# Reading a nanobody interface on an HPt domain, one substitution at a time

The target is the HPt (histidine-containing phosphotransfer) domain-containing protein from Halarsenatibacter silvermanii. HPt domains relay phosphate groups in bacterial signalling. Nothing here was measured in a lab: the structures and the effects on binding are all computed, and whether any of these designs really binds is unknown.

Target sequence: MQLIFVNNFLRGDYMADDSAGEFVVNVDKDLKDLIPMFMENRSSDIGNFKEMLKNDNFDEIEELAHKIKGSGGSYGFDRMTELAREIEKAAECRNEDRIAELIAEFEEHLNKVEIVYE

The binder is a nanobody of 123 residues, numbered straight along the chain.

Starting design: QVQLQESGGGLVQPGGSLRLSCAASGDISSISFFGWYRQAPGHQRELVAVKPDDFNEEYTESVKGRFTISRDNARKMVYLQMNSLKPEDTAVYYCNAISISRDGGRQKVKHYWGQGTQVTVSS

Co-folded model of the target and the binder:
Amino acid sequence: MQLIFVNNFLRGDYMADDSAGEFVVNVDKDLKDLIPMFMENRSSDIGNFKEMLKNDNFDEIEELAHKIKGSGGSYGFDRMTELAREIEKAAECRNEDRIAELIAEFEEHLNKVEIVYE
Amino acid sequence: QVQLQESGGGLVQPGGSLRLSCAASGDISSISFFGWYRQAPGHQRELVAVKPDDFNEEYTESVKGRFTISRDNARKMVYLQMNSLKPEDTAVYYCNAISISRDGGRQKVKHYWGQGTQVTVSS
């Protein structure tokens, strides 16, 4: 049975909430020791992104984003990996406004992430 | 099964350098991360550096810019280049390998450890 109401556009978007899964990261308990270092380094990366953007160092932003993209996938941080990929692409295009937007989103993700050890 | 053997530890003056080596034997194709831990007297073992197979290395803050982890898959070797050594770097250093695999849809994680090599930084 498929239910379609007057506000299907809003209800459809509302019921398909990918943002909840975006902030929950499941990590094997045997990787727990690596997580504090990983998170500390990502917090440092946010500061580095901001400084690089302030100085128009787009090649450095691209390089750092590429590294984060690789690291995020290893730990199961799928949303972080996607954000890093988008930052890398925006840096290739030297799209300053888009990079600033993505850095803010990356920072929000890092601040809100909830790690569940399984 | 993977076995790890460290070498290259020793006594060095502050500001000096050492290069630790870790020889891996067995089937390393399943290893996702190689790493180095250290344990100083009276302290818990702490992670120093990790090197994923396909991605860039990560370091604990206290060694950034001074230590470099690298791996040579062809030779089954992992290295830790330690520069600008400080007395607080004195510890037994352990090579670590982490296997991550999926069996029946479940993630399986296994750690392998070397026996350790002593690094002493003293004038």

In the modelled starting pose, the nanobody sat mainly on the target's helices. From CDR1, Phe33 lay against the target's Leu34, Ser74 and Tyr75. In CDR2, Phe55 touched Gly70 and Ser74, Asn56 rested on Lys67, and Glu58 formed a salt bridge with Arg42. Val109 in CDR3 covered Asp28, Asp30 and Leu31, while the framework residue Leu47 met Leu34 and Met37. Each design below was compared with the current lead, meaning the best design up to that point.

## CDR2 along Lys67 to Tyr75, with CDR3 alongside

In this binder, F55D + D103R was predicted to boost binding, so both substitutions were carried forward. Position 55 is in CDR2 and 103 in CDR3. Phe55 had packed on the target's Gly70 and Ser74; Asp55 made only slight contact with His66 and Lys67. Residue 103 had no lasting target contact before or after. The binder's Asn56 gained a side-chain hydrogen bond to the backbone of Lys67. A negative charge near Lys67 probably suits the site, but the two substitutions came together, so neither can claim the credit.

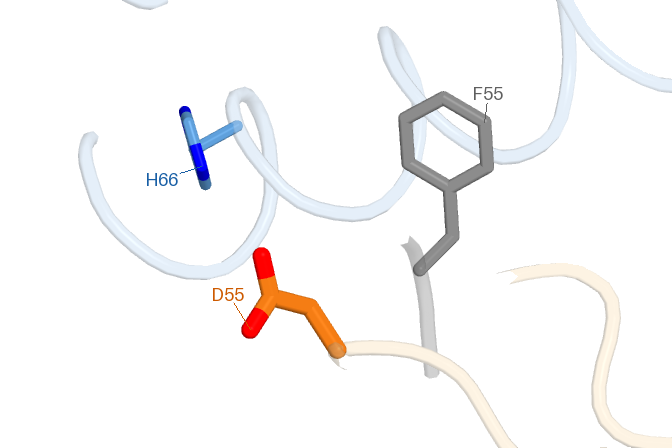
Close-up of F55D, with the old side chain gray, the new one orange and the target's His66 blue; the old binder is laid onto the new pose. Dashes in these pictures mark polar contacts in a single prediction; the text goes by what most predictions agree on, which may be fewer bonds.

My guess, going by the prediction, is that P52Y strengthened binding, and it became part of the current lead. Pro52, in CDR2, had touched the target's Tyr75 and made a backbone hydrogen bond to Ser74. Tyr52 packed on Ser71 and Tyr75 and added a hydrogen bond to Tyr75. Tyrosine probably suits this patch because it brings both an aromatic ring and a polar hydroxyl.

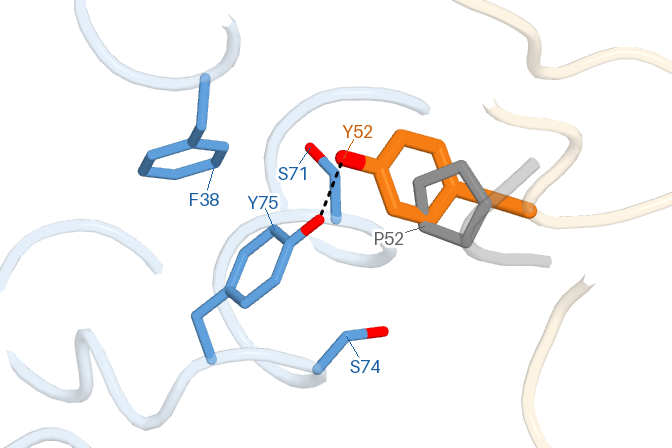
Close-up of P52Y with the target's Phe38, Ser71, Ser74 and Tyr75.

Versus the current lead, N56W + R102H was predicted to bind worse, and the lead stayed put. In CDR2, Asn56 had used its side chain to hydrogen-bond the backbone of Lys67; Trp56 lay on Lys67 and Ile68 without that bond. In CDR3, Arg102 had formed a salt bridge with the target's Asp78, and His102 had no stable partner. The extra surface of tryptophan probably did not replace the lost polar contact, though this pair cannot show which substitution did the harm.

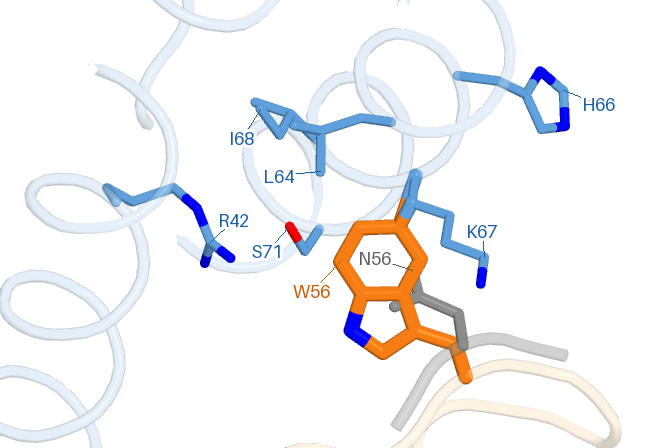
Close-up of N56W with target residues including Arg42, His66, Lys67 and Ile68.

In this binder, R102L + V109M was predicted to reduce binding, so neither CDR3 substitution was kept. Leu102 lost the salt bridge to Asp78. Met109 still covered the target's Asp28 and Leu31 but let go of Asp30, and the binder's Phe33 lost Tyr75. Perhaps the longer, more flexible methionine fitted less neatly than compact valine, but again the two effects cannot be separated.

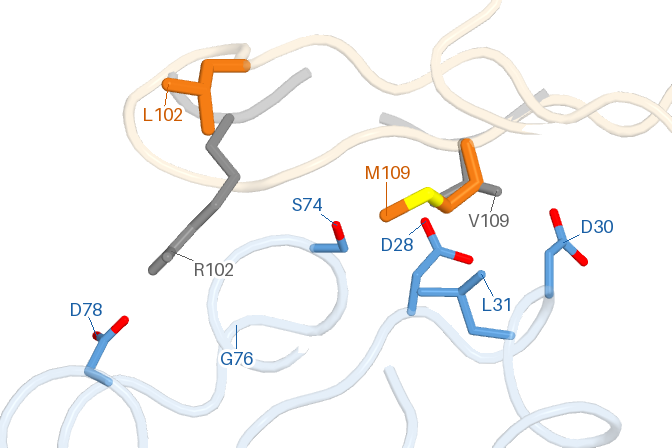
Close-up of V109M and R102L with target residues including Asp28, Asp30, Leu31 and Asp78.

My guess, following the model, is that N56S weakened binding by a large margin; it was dropped. This design changed position 56 alone. Ser56 still touched the target's Lys67, but the side-chain hydrogen bond to that residue's backbone was gone, as was the backbone hydrogen bond from the binder's Asp55 to Lys67. Serine is polar too, so its shorter reach is the likely problem.

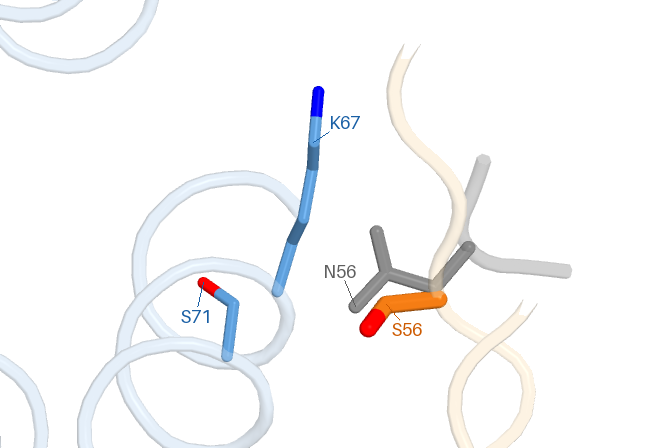
Close-up of N56S with the target's Lys67 and Ser71.

Versus the current lead, Y52H was predicted to bind worse, and Tyr52 stayed. His52 kept its contact with the target's Ser71 but lost both the packing and the hydrogen bond to Tyr75. The binder's Val50 also came away from Met37. Histidine's smaller ring probably could not cover the same ground.

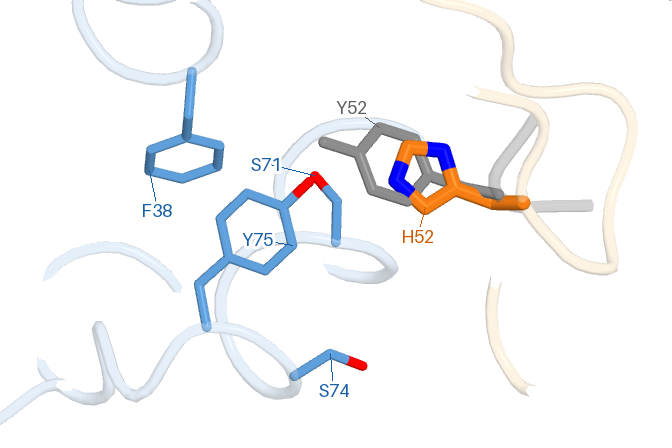
Close-up of Y52H with the target's Phe38, Ser71, Ser74 and Tyr75.

## CDR2 opposite Arg42

In this binder, E58W was predicted to reduce binding severely, and it was not carried forward. Glu58, near the end of CDR2, had packed on the target's Asn41 and paired with Arg42. Trp58 packed on Met37 and hydrogen-bonded Glu40 instead. The whole pose shifted, and the binder's Tyr52 lost Ser71 and its hydrogen bond to Tyr75. The likely cause is that tryptophan has no negative charge to offer Arg42.

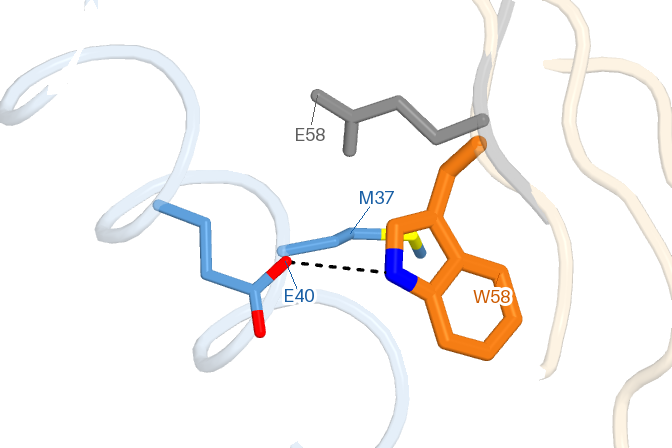
Close-up of E58W with the target's Met37 and Glu40, the old binder laid onto the new pose.

## The CDR3 edge, from Asp28 to Asp78

My guess, from the computed ranking, is that R102I left binding about unchanged, so the lead kept Arg102. Ile102 gave up the salt bridge with the target's Asp78 and found no steady contact of its own, while the binder's Tyr52 picked up packing on Ser74. With this position changed alone, the Asp78 salt bridge appears to add little to the prediction.

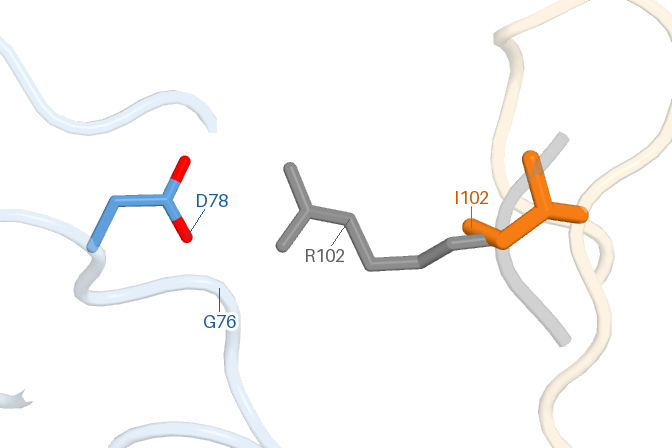
Close-up of R102I with the target's Gly76 and Asp78.

Versus the current lead, V109I was predicted to bind about equally well, and Val109 was retained. Both side chains covered the target's Asp28, Asp30 and Leu31. Isoleucine is a slightly larger, similarly branched hydrophobic residue, which probably explains why so little changed.

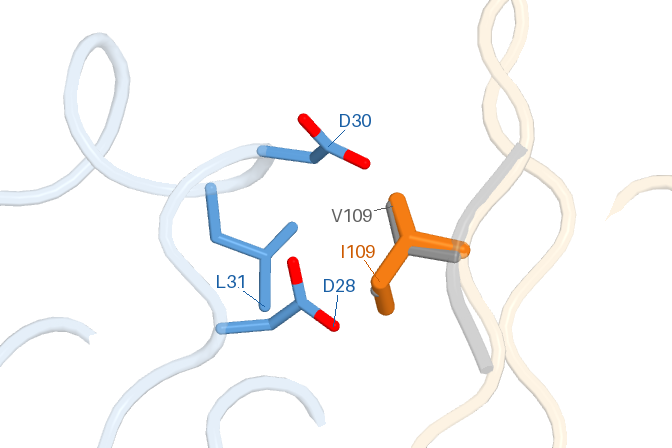
Close-up of V109I with the target's Asp28, Asp30 and Leu31.

## CDR2 around position 58 and its neighbours

In this binder, E58D was predicted to boost binding, and it joined the current lead. Asp58 kept the same partners as Glu58: packing on the target's Asn41 and a salt bridge with Arg42. Elsewhere, the binder's Tyr52 gained Ser74, while Ile98 lost Leu34. The shorter acid may simply fit better here, but the contacts barely account for the gain.

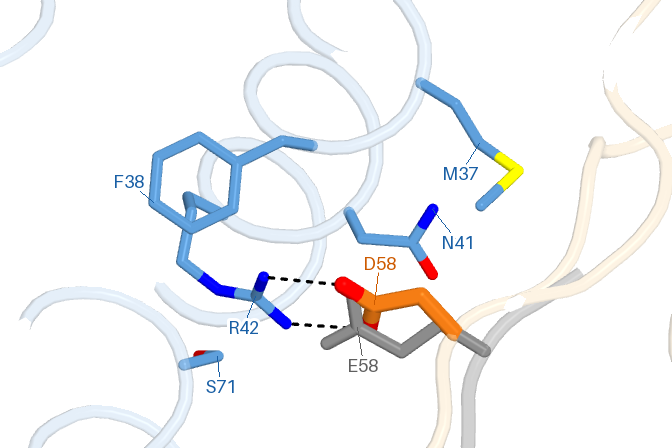
Close-up of E58D with target residues including Met37, Asn41, Arg42 and Ser71.

My guess, based on the prediction, is that N56E + D58L weakened binding by a wide margin; both were set aside. Glu56 took over the salt bridge with the target's Arg42 and hydrogen-bonded Asn41, while Leu58 packed on Met37, Phe38 and Asn41. The contacts from Asn56 and Asp55 to Lys67 vanished. Moving the negative charge next door probably saved one polar anchor at the expense of another, though the pair does not divide the blame.

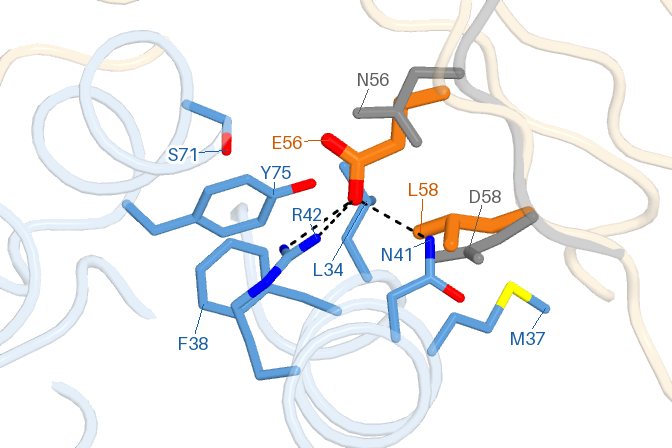
Close-up of D58L and N56E with target residues including Met37, Phe38, Asn41 and Arg42, the old binder laid onto the new pose.

Versus the current lead, F33Y + Y52R was predicted to bind worse, and neither was adopted. In CDR1, Tyr33 kept all of Phe33's packing and added a hydrogen bond to the target's Ser74. In CDR2, Arg52 hydrogen-bonded the backbone of Ser71 but lost Tyr75. It also brought its positive charge close to Arg42, which probably hurt. The effect of F33Y alone remains unknown.

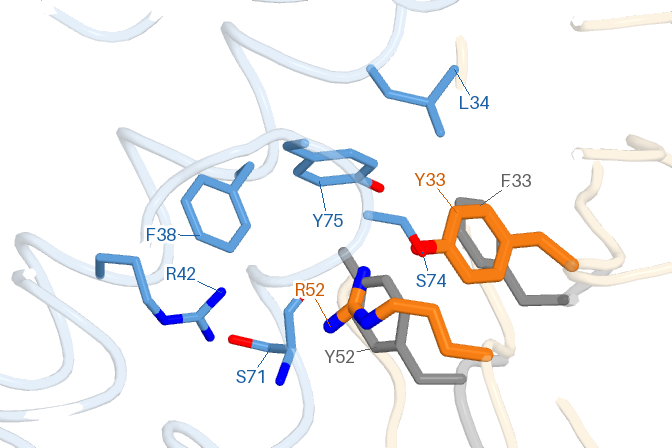
Close-up of Y52R and F33Y with target residues including Leu34, Arg42, Ser74 and Tyr75.

In this binder, N56R was predicted to reduce binding, so Asn56 stayed. Arg56 packed on the target's Lys67 and Gly70, but the side-chain hydrogen bond to the Lys67 backbone disappeared, along with the backbone one from the binder's Asp55. As with serine, losing that polar contact is the likeliest reason; the larger side chain did not make up for it.

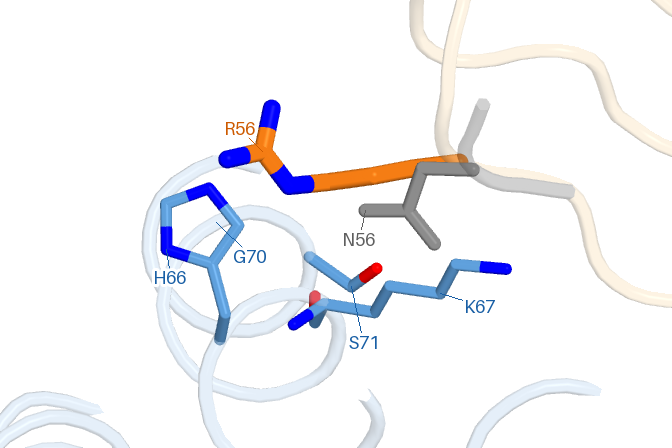
Close-up of N56R with the target's His66, Lys67, Gly70 and Ser71.

My guess, in line with the model, is that Y52K weakened binding, and it was rejected. Lys52 hydrogen-bonded the backbone of the target's Gly70 but gave up Tyr52's packing on Ser71, Ser74 and Tyr75. The hydrogen bonds from the binder's Asp55 and Asn56 to Lys67 went too. Lysine has no aromatic ring to set against Tyr75, which probably matters here.

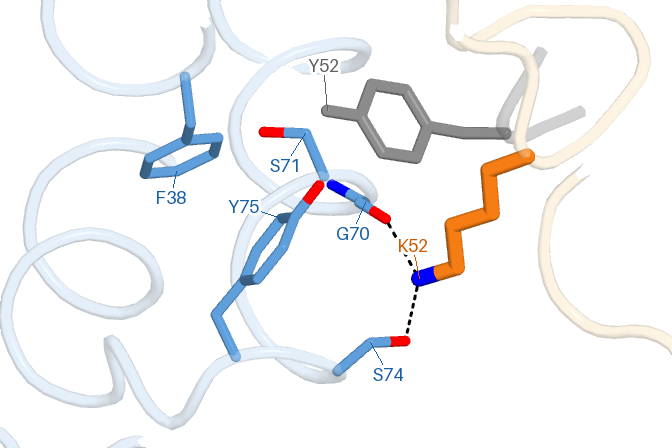
Close-up of Y52K with target residues including Gly70, Ser71, Ser74 and Tyr75.

Versus the current lead, D58Y was predicted to bind far worse, and Asp58 was kept. Tyr58 packed on the target's Met37 but lost Asn41 and the salt bridge with Arg42. The binder's Leu47 also lost Leu34. Tyrosine is polar but uncharged at normal pH, so it probably could not replace the acid.

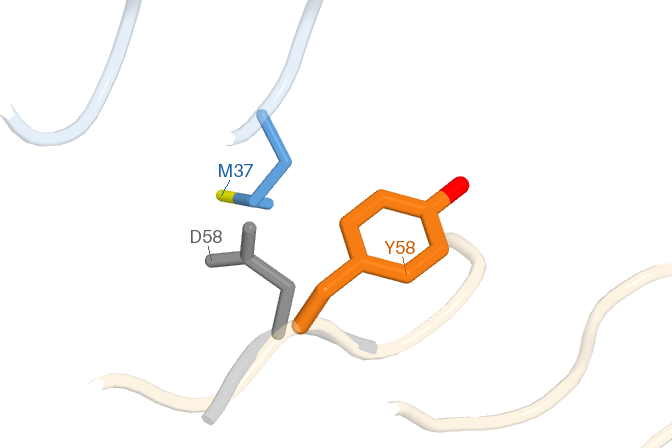
Close-up of D58Y with the target's Met37, the old binder laid onto the new pose.

## The CDR3 rim and the Met37 contact

In this binder, Q107R was predicted not to alter binding noticeably, and Gln107 remained in the lead. Gln107, in CDR3, had hydrogen-bonded the backbone of the target's Asp28 through its side chain; Arg107 did the same to the backbone of Ser74. One polar contact probably stood in for the other.

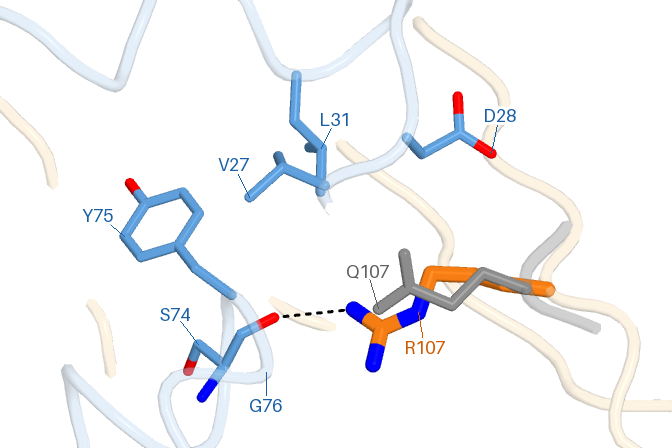
Close-up of Q107R with target residues including Asp28, Leu31, Ser74 and Tyr75.

My guess, again from the prediction, is that V50P weakened binding, so Val50 stayed. Pro50, in CDR2, still packed on the target's Met37, and other binder residues even gained contacts, though Tyr52 lost Ser74. The contacts do not explain the result; proline's rigid backbone may be a poor fit here.

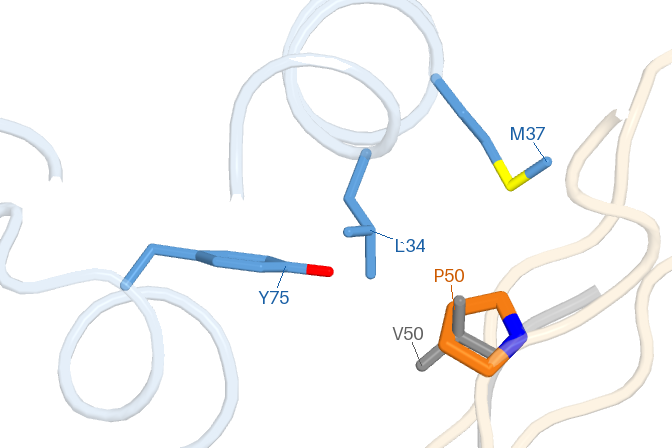
Close-up of V50P with the target's Leu34, Met37 and Tyr75.

## The final design

The best design overall carried P52Y, F55D, E58D and D103R, and was predicted to bind far better than the starting design.

Final design: QVQLQESGGGLVQPGGSLRLSCAASGDISSISFFGWYRQAPGHQRELVAVKYDDDNEDYTESVKGRFTISRDNARKMVYLQMNSLKPEDTAVYYCNAISISRRGGRQKVKHYWGQGTQVTVSS

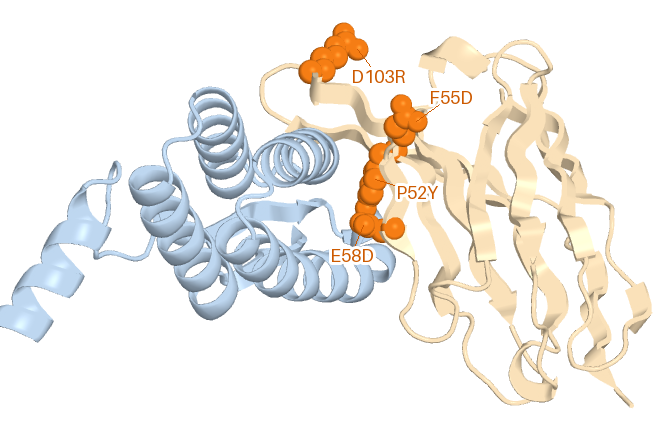
The whole final complex, with the target pale blue, the binder pale orange and the side chains that differ from the start shown as orange spheres.

## What this target wants from a binder

The predictions favor a short acid at binder position 58, facing the target's Arg42. Asp ranked above Glu, while Trp and Tyr were far worse; Leu also failed, but only alongside N56E.

At 56, they favor Asn, whose side chain reaches the backbone of Lys67. Ser and Arg each lost that bond and ranked worse; Trp and Glu lost it too, in paired designs. At 52, they favor Tyr, which can both pack on and hydrogen-bond Tyr75. His and Lys fell short, as did Arg when paired with F33Y.

Asp55 is promising near Lys67, but it arrived with D103R, so its own share is unproven. Position 109 wants a branched hydrophobic residue, Val or Ile, over Asp28, Asp30 and Leu31; Met is doubtful, having been tried only with R102L. Val is favored over Pro at 50, against Met37.

Positions 102 and 107 look more tolerant, since R102I and Q107R made little difference. What to avoid is an uncharged side chain opposite Arg42, a positive charge at 52, and trading Asn56's polar contact for bulk.